Researcher: A phenylalanine sits amid the mostly helical site in question on YajD, a putative bacterial HNH nuclease.

The target sequence is: MAKYCRQEGCRSLIEKGQYCEDHKRKHKVAKRYYSKNKSFYKTNEWKSVADFIRYRDGYKCTVCGKPVFGRDSQVDHIKPIWLNPNLRLDVNNLRLVCSMCHPKVEYRPLNQNELNLKKNYDPSEYF

The starting minibinder, 83 residues long, is: MSNDQVMLFAFLILRRWRRGKSVPMKKYRKLLRIAKKRKGEARRTIRRLARVVKDARRMSKRTAARRFLRLFLRLARVFRRQQ

Predicted complex (target, then binder):
Amino acid sequence: MAKYCRQEGCRSLIEKGQYCEDHKRKHKVAKRYYSKNKSFYKTNEWKSVADFIRYRDGYKCTVCGKPVFGRDSQVDHIKPIWLNPNLRLDVNNLRLVCSMCHPKVEYRPLNQNELNLKKNYDPSEYF
Amino acid sequence: MSNDQVMLFAFLILRRWRRGKSVPMKKYRKLLRIAKKRKGEARRTIRRLARVVKDARRMSKRTAARRFLRLFLRLARVFRRQQ
Repeated sequence: MAKYCRQEGCRSLIEKGQYCEDHKRKHKVAKRYYSKNKSFYKTNEWKSVADFIRYRDGYKCTVCGKPVFGRDSQVDHIKPIWLNPNLRLDVNNLRLVCSMCHPKVEYRPLNQNELNLKKNYDPSEYF
Repeated sequence: MSNDQVMLFAFLILRRWRRGKSVPMKKYRKLLRIAKKRKGEARRTIRRLARVVKDARRMSKRTAARRFLRLFLRLARVFRRQQ
């Protein structure tokens, strides 16, 4: 039984799965990017440094000032790992943010050089 | 080392004791090297942190962590006054 691709606005008909081949490929690439640093965030080294940042920043979001706990307590890379992998544990490159502020500081336009660096980033070279 | 890097180094020493692990003597020697690059109350406080590391095997890890924490918090206050 045919059904429509799940991508908003797409009228492609498919027999199985959630997306047509064009949108399946697009979603597969995006999912791979989001998981590139997953192993780094599991390391004891990262967890220790992140706990120090929470202490240093007074358990408050450095952007909006509200107290943060649990899943709302997130440690942000000022320069993202794909841009400066050697700064991934540098306390001067880390700040405490809340879950509302974290996406705001991440979502910004990238210039062509940054797009190329992000595209070519391979975490296995660093960790 | 910046002030924050010194505080991270000390934080990790404290964390080792709180996890029941010993702290190797190379950490004592590094604290002495860090202290030599400081003056005044910061230097004195870092040397006292180093002393706790040196004396740690003559006390429980709980006692070492407690003494180190007090000095760690003092050092944080000292560094804040420099800003």

Modeller: Every structure and every effect on binding here is computed, not measured.

Researcher: What about D4Y in the binder's helix 1, together with A65R in helix 4?

Modeller: The starting binder has no reliable placement on the target, so neither old residue has known partners. The pair is expected to hurt. Placement stays uncertain and neither edit can be blamed alone. The start remains our working design.

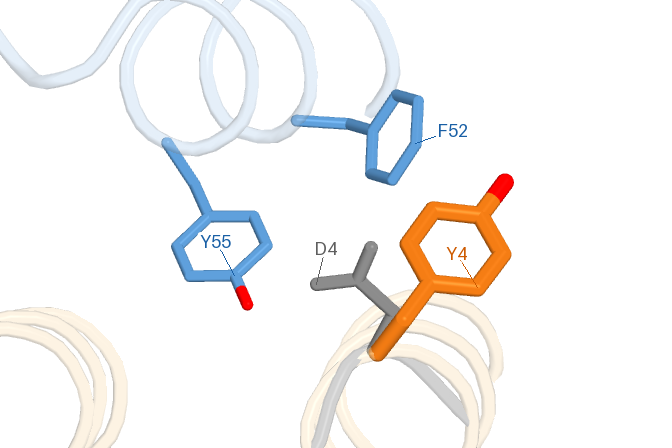
D4Y near target F52 and Y55, with the old binder laid onto the new pose, the old side chain gray, the new orange and target residues blue. Here and below, any dashes link polar atoms that lie close in one sampled model; a bond that most other predictions lack is treated as absent in the text.

Researcher: And L12S with R15Y, both in helix 1?

Modeller: Their original contacts are likewise unknown. Together they are expected to hurt, and both are dropped. The binder gives up a nonpolar side chain and a positive charge, but this design also lacks a dependable pose, so contacts offer no explanation.

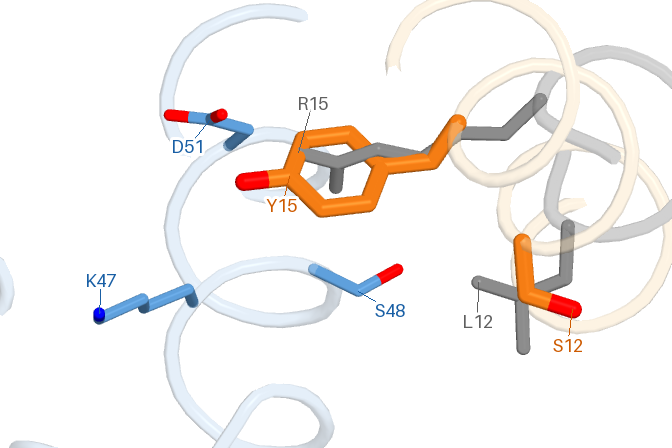
R15Y and L12S beside target K47, S48 and D51.

Researcher: F72Y adds a hydroxyl to a ring in helix 4. What follows?

Modeller: Binder F72 has no assignable partner at this stage. The edit is expected to hurt, so phenylalanine stays. With the binder still unplaced, I cannot say what the hydroxyl meets.

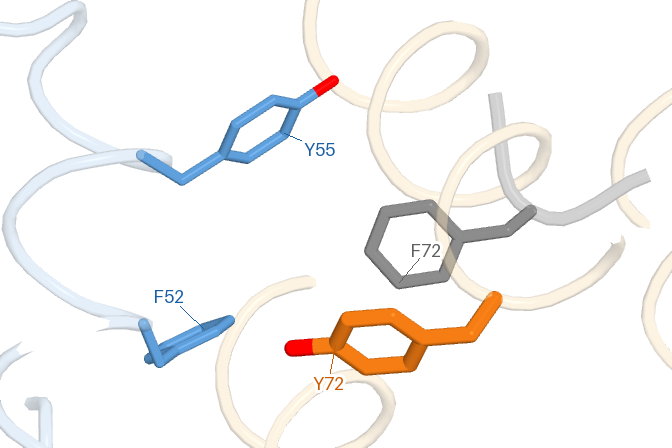
F72Y with target F52 and Y55.

Researcher: How does Q5V fare in helix 1?

Modeller: The glutamine's contacts are unknown, and valine is expected to make little difference. The pose remains unresolved, and the edit is not kept.

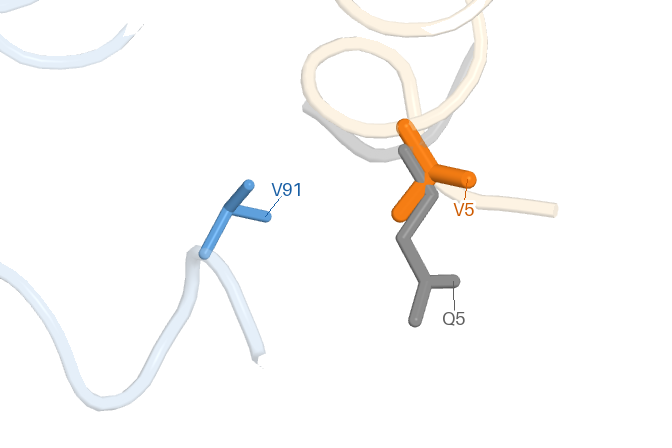
Q5V near target V91.

Researcher: What of S22K, which adds a positive charge to a binder loop?

Modeller: The serine has no established contacts either. Predicted binding is about the same, placement is no clearer, and the working design is unchanged.

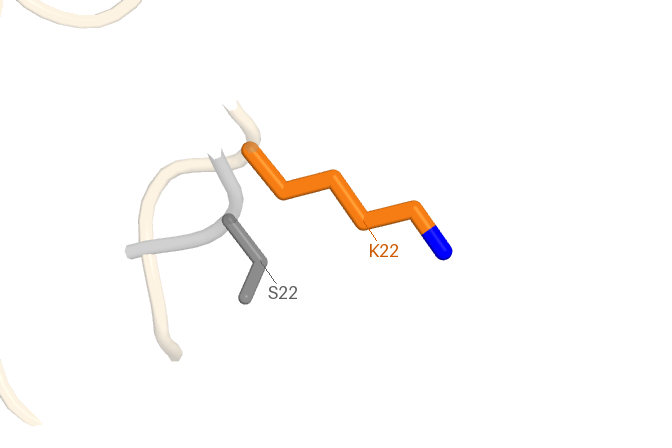
S22K, with no target residue close enough to be drawn.

Researcher: What happens with D4E in helix 1 and F72M in helix 4?

Modeller: What binder D4 and F72 touch is still uncertain. The combination is expected to hurt, and neither edit is carried forward. One lengthens an acidic side chain and the other trades a ring for a flexible chain, but no trustworthy pose emerges, and either could be responsible.

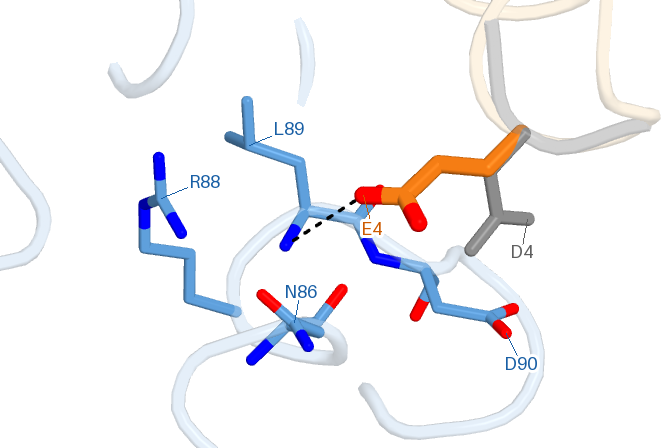
D4E near target N86, R88, L89 and D90, with the old binder laid onto the new pose.

Researcher: Suppose K37G in helix 2 comes with L73H in helix 4.

Modeller: Neither old residue can be located against the target. This pair is expected to help greatly, and it becomes the working design. The binder now has a credible pose, in which its H73 grazes target Y55 and its G37 makes no lasting contact. So light a touch does not explain so large a gain, and this design alone cannot divide the credit.

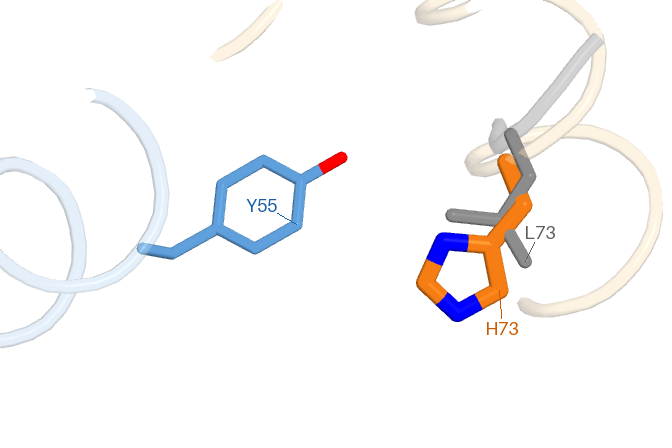
L73H beside target Y55.

Researcher: What does R57K do in a binder loop?

Modeller: Binder R57 has no consistent contact with the target. The swap is expected to leave binding much as it is, so arginine stays. Lysine finds no regular partner either, although elsewhere binder R15 now rests against target D51. Exchanging one positive side chain for another outside the interface probably changes little that the target encounters.

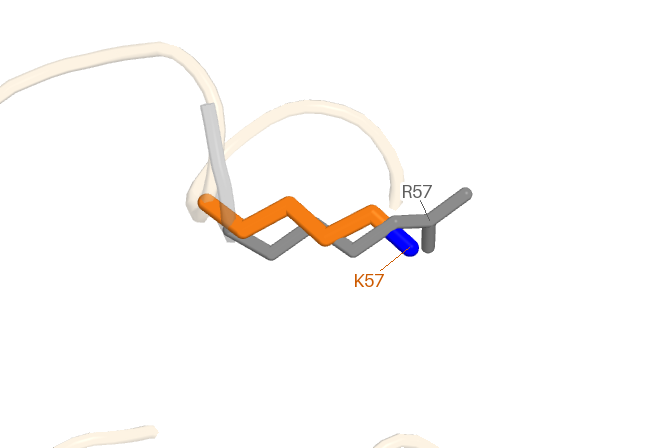
R57K, with no target residue near enough to appear.

Researcher: And F11T, in helix 1?

Modeller: Binder F11 lies against target D51 and F52. Threonine is expected to hurt badly, and the working design keeps its phenylalanine. With the edit, the binder can no longer be placed reliably. A likely reason is that the broad ring covers this stretch of the target helix, including the aromatic F52, in a way that a short, polar side chain cannot.

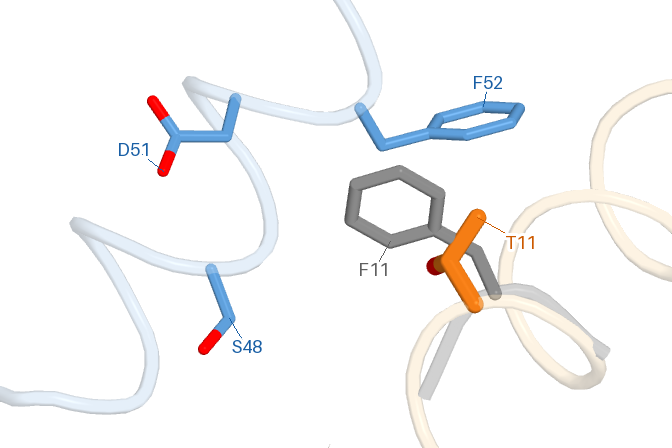
F11T with target S48, D51 and F52, the variant laid onto the earlier design's pose.

Researcher: A76M puts a longer side chain on helix 4. How does that fare?

Modeller: Binder A76 only just reaches target Y55. The edit is expected to hurt a great deal and is dropped. Yet methionine packs against Y55, and binder H73 gains a hydrogen bond to the same tyrosine. Those added contacts do not account for the loss. Perhaps the extra bulk disturbs how helix 4 sits, but in any case more contact need not mean better predicted binding.

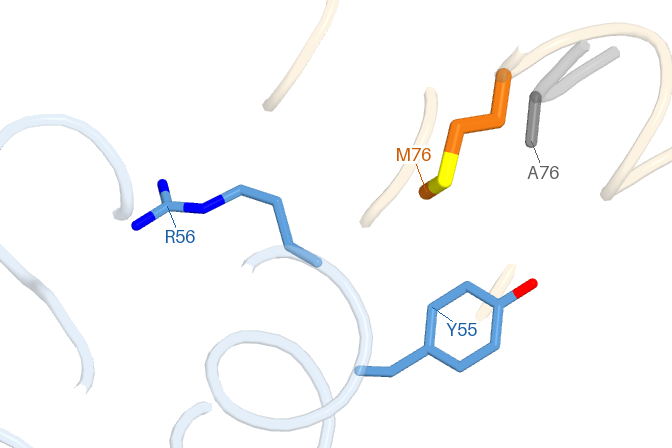
A76M beside target Y55 and R56.

Researcher: What about Q5N, which shortens an amide side chain in helix 1?

Modeller: Binder Q5 brushes V91 and N92 in a target loop. Asparagine is expected to help, and it joins the working design. It keeps only a light touch on V91, so no new interaction explains the gain. The shorter amide may be easier to accommodate beside the loop. Valine, also short, makes little predicted difference here, though that comparison involves a binder with no settled pose.

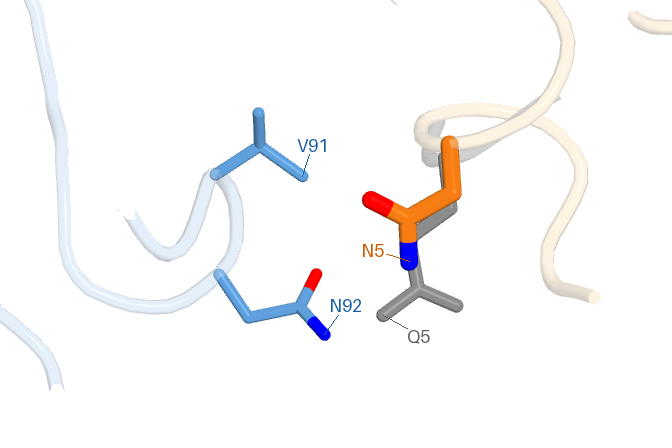
Q5N with target V91 and N92.

Researcher: Take D4N and R15N together, both in helix 1.

Modeller: Binder D4 forms a salt bridge with target R56. Binder R15 forms another with target D51, and it also hydrogen-bonds to and lies against target S48. Replacing both is expected to hurt, so both charged residues stay. In this design, N4 hydrogen-bonds to target N92 and N15 merely skims S48. Elsewhere, binder F11 gains packing with target Y55, and binder L12 with S48. These contacts apparently fail to make up for the lost salt bridges, though the cost of each edit cannot be separated.

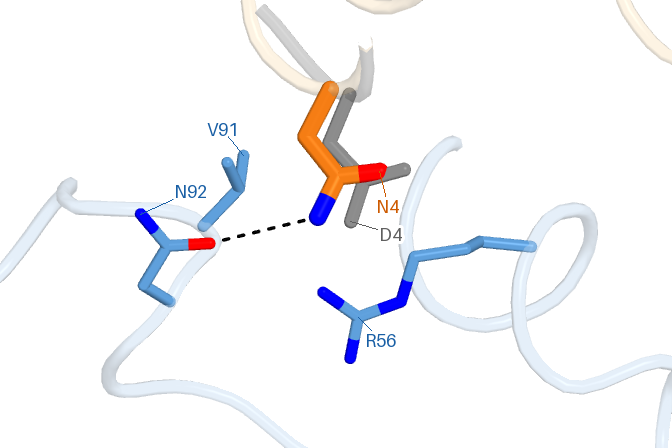
D4N with target R56, V91 and N92.

Researcher: What does L8F do on the same helix?

Modeller: Binder L8 nestles against target V49, F52 and V91, a nonpolar patch spanning helix and loop. Phenylalanine is expected to be about neutral, and leucine is retained. The ring keeps those partners and adds target S48, while binder H73 settles more closely against target Y55. The patch seems to have room for a larger hydrophobic side chain, but leucine may already cover what matters.

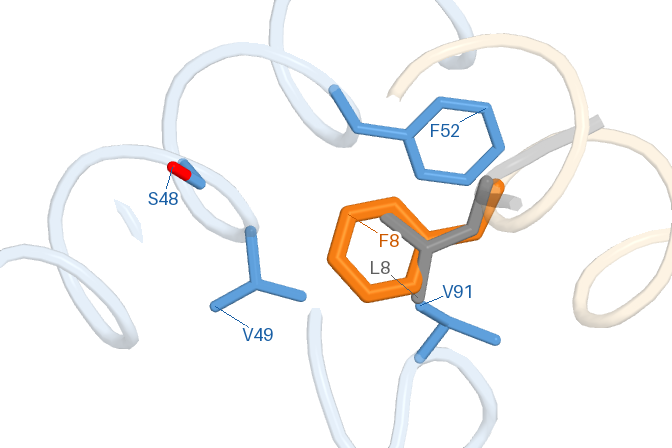
L8F among target S48, V49, F52 and V91.

Researcher: And D4K on its own?

Modeller: In the working design, binder D4 still has its salt bridge to target R56. Lysine is expected to hurt severely and is not kept. The binder loses its dependable pose. The natural inference is that reversing the charge removes an attraction and brings a positive group near the arginine. Charge may not be the whole requirement, since the design with glutamate here also fares worse, but that one carries F72M too and has no clear placement.

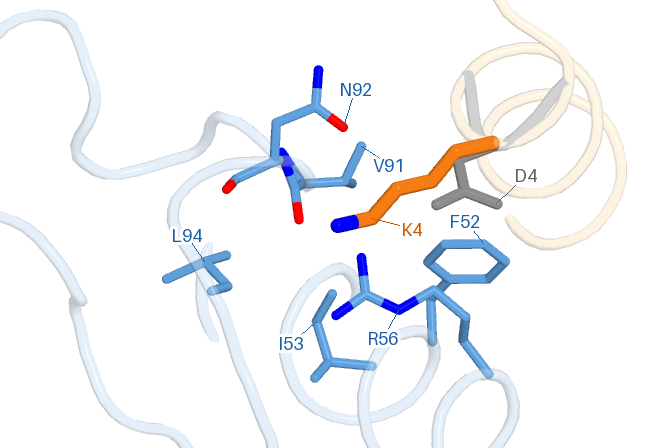
D4K near target F52, I53, R56, V91, N92 and L94, the variant laid onto the earlier design's pose.

Researcher: H73L returns a helix 4 position to its starting residue. What is the prediction?

Modeller: Binder H73 makes only glancing contact with target Y55. Going back to leucine is expected to hurt greatly, so histidine stays. Leucine touches Y55 just as lightly, while binder R15 loses its hydrogen bond to target S48. Because G37 remains in place, this design shows that the histidine matters in its own right, though it leaves open whether the glycine contributes. The local contacts do not say why. Histidine may influence how the whole binder sits, which would fit a change as far away as helix 1.

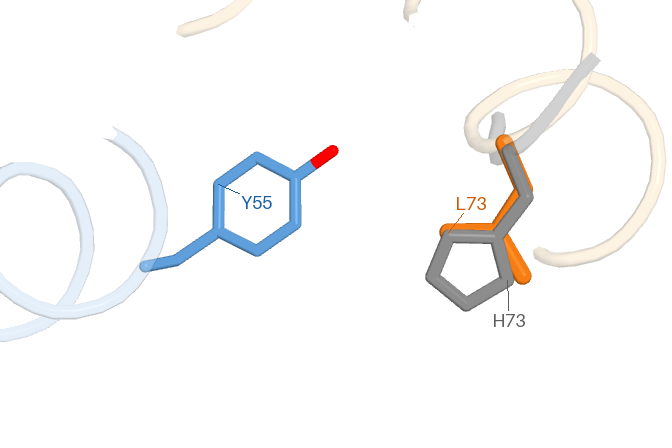
H73L beside target Y55.

Researcher: How about S2D, in the loop at the binder's N-terminus?

Modeller: Binder S2 has no persistent partner on the target. Aspartate is expected to help, and it is carried into the working design. It forms a hydrogen bond with target N92. A carboxylate is a good hydrogen-bond acceptor, so it plausibly ties this end of the binder to the target loop.

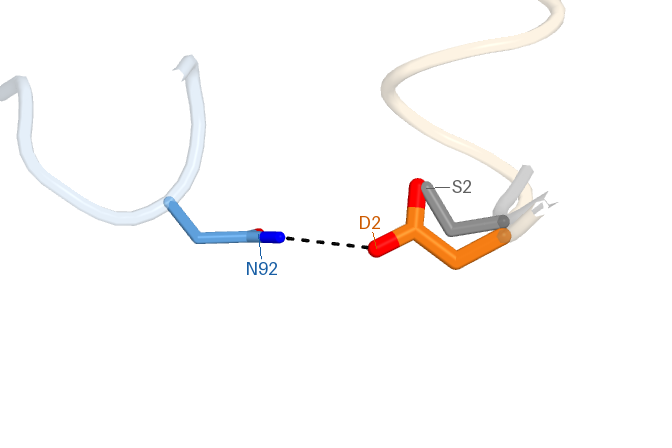
S2D beside target N92.

Researcher: And F72E, in helix 4?

Modeller: Binder F72 rests against target Y55. Glutamate is expected to hurt, and the edit is dropped. The new side chain hardly reaches the tyrosine, which suggests that a flexible, charged group is a poor substitute for a nonpolar ring. Tyrosine is also disfavored at this position, as is methionine in company with D4E. Both of those designs lack a reliable pose, but they are consistent with a preference for phenylalanine itself.

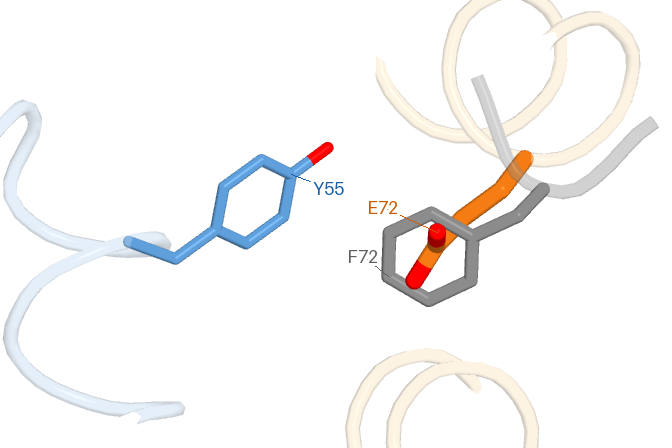
F72E beside target Y55.

Researcher: Which design comes out best overall?

Modeller: The working design with S2D, Q5N, K37G and L73H. It is predicted to bind far better than the start, and its modelled interface is confident.

Its sequence is: MDNDNVMLFAFLILRRWRRGKSVPMKKYRKLLRIAKGRKGEARRTIRRLARVVKDARRMSKRTAARRFLRLFHRLARVFRRQQ

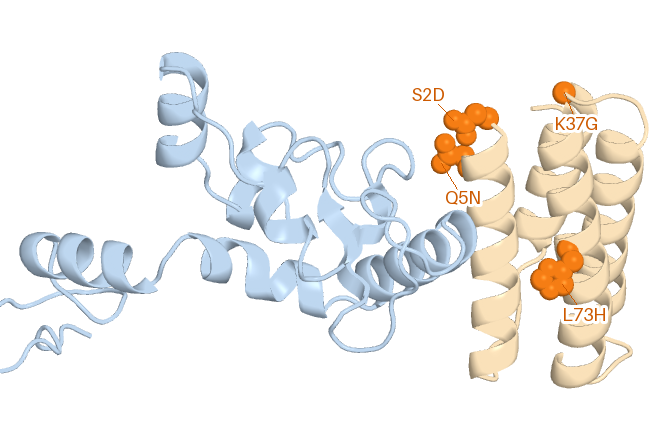
The whole final complex, with the target pale blue, the binder pale orange and the side chains that differ from the start as orange spheres.

Researcher: So what does this target want from a binder?

Modeller: The predictions favor a hydrophobic center on helix 1 with complementary charges on either side. Binder M7, L8 and F11 gather around target F52, with L8 also reaching target V49 and V91. Position 11 strongly prefers phenylalanine to threonine, position 8 accepts leucine or phenylalanine, and M7 is untested. Flanking them, acidic binder D4 pairs with target R56, and basic binder R15 engages target D51 and S48. Beside the target loop, the favored residues are aspartate at position 2, for its hydrogen bond to target N92, and asparagine at position 5.

On helix 4, near target Y55, the predictions favor phenylalanine at 72, histidine at 73 and a small alanine at 76. They argue against a positive charge at 4, neutralizing 4 and 15 together, a small polar residue at 11, an acid at 72, leucine at 73 and methionine's bulk at 76, even though that last edit adds contacts.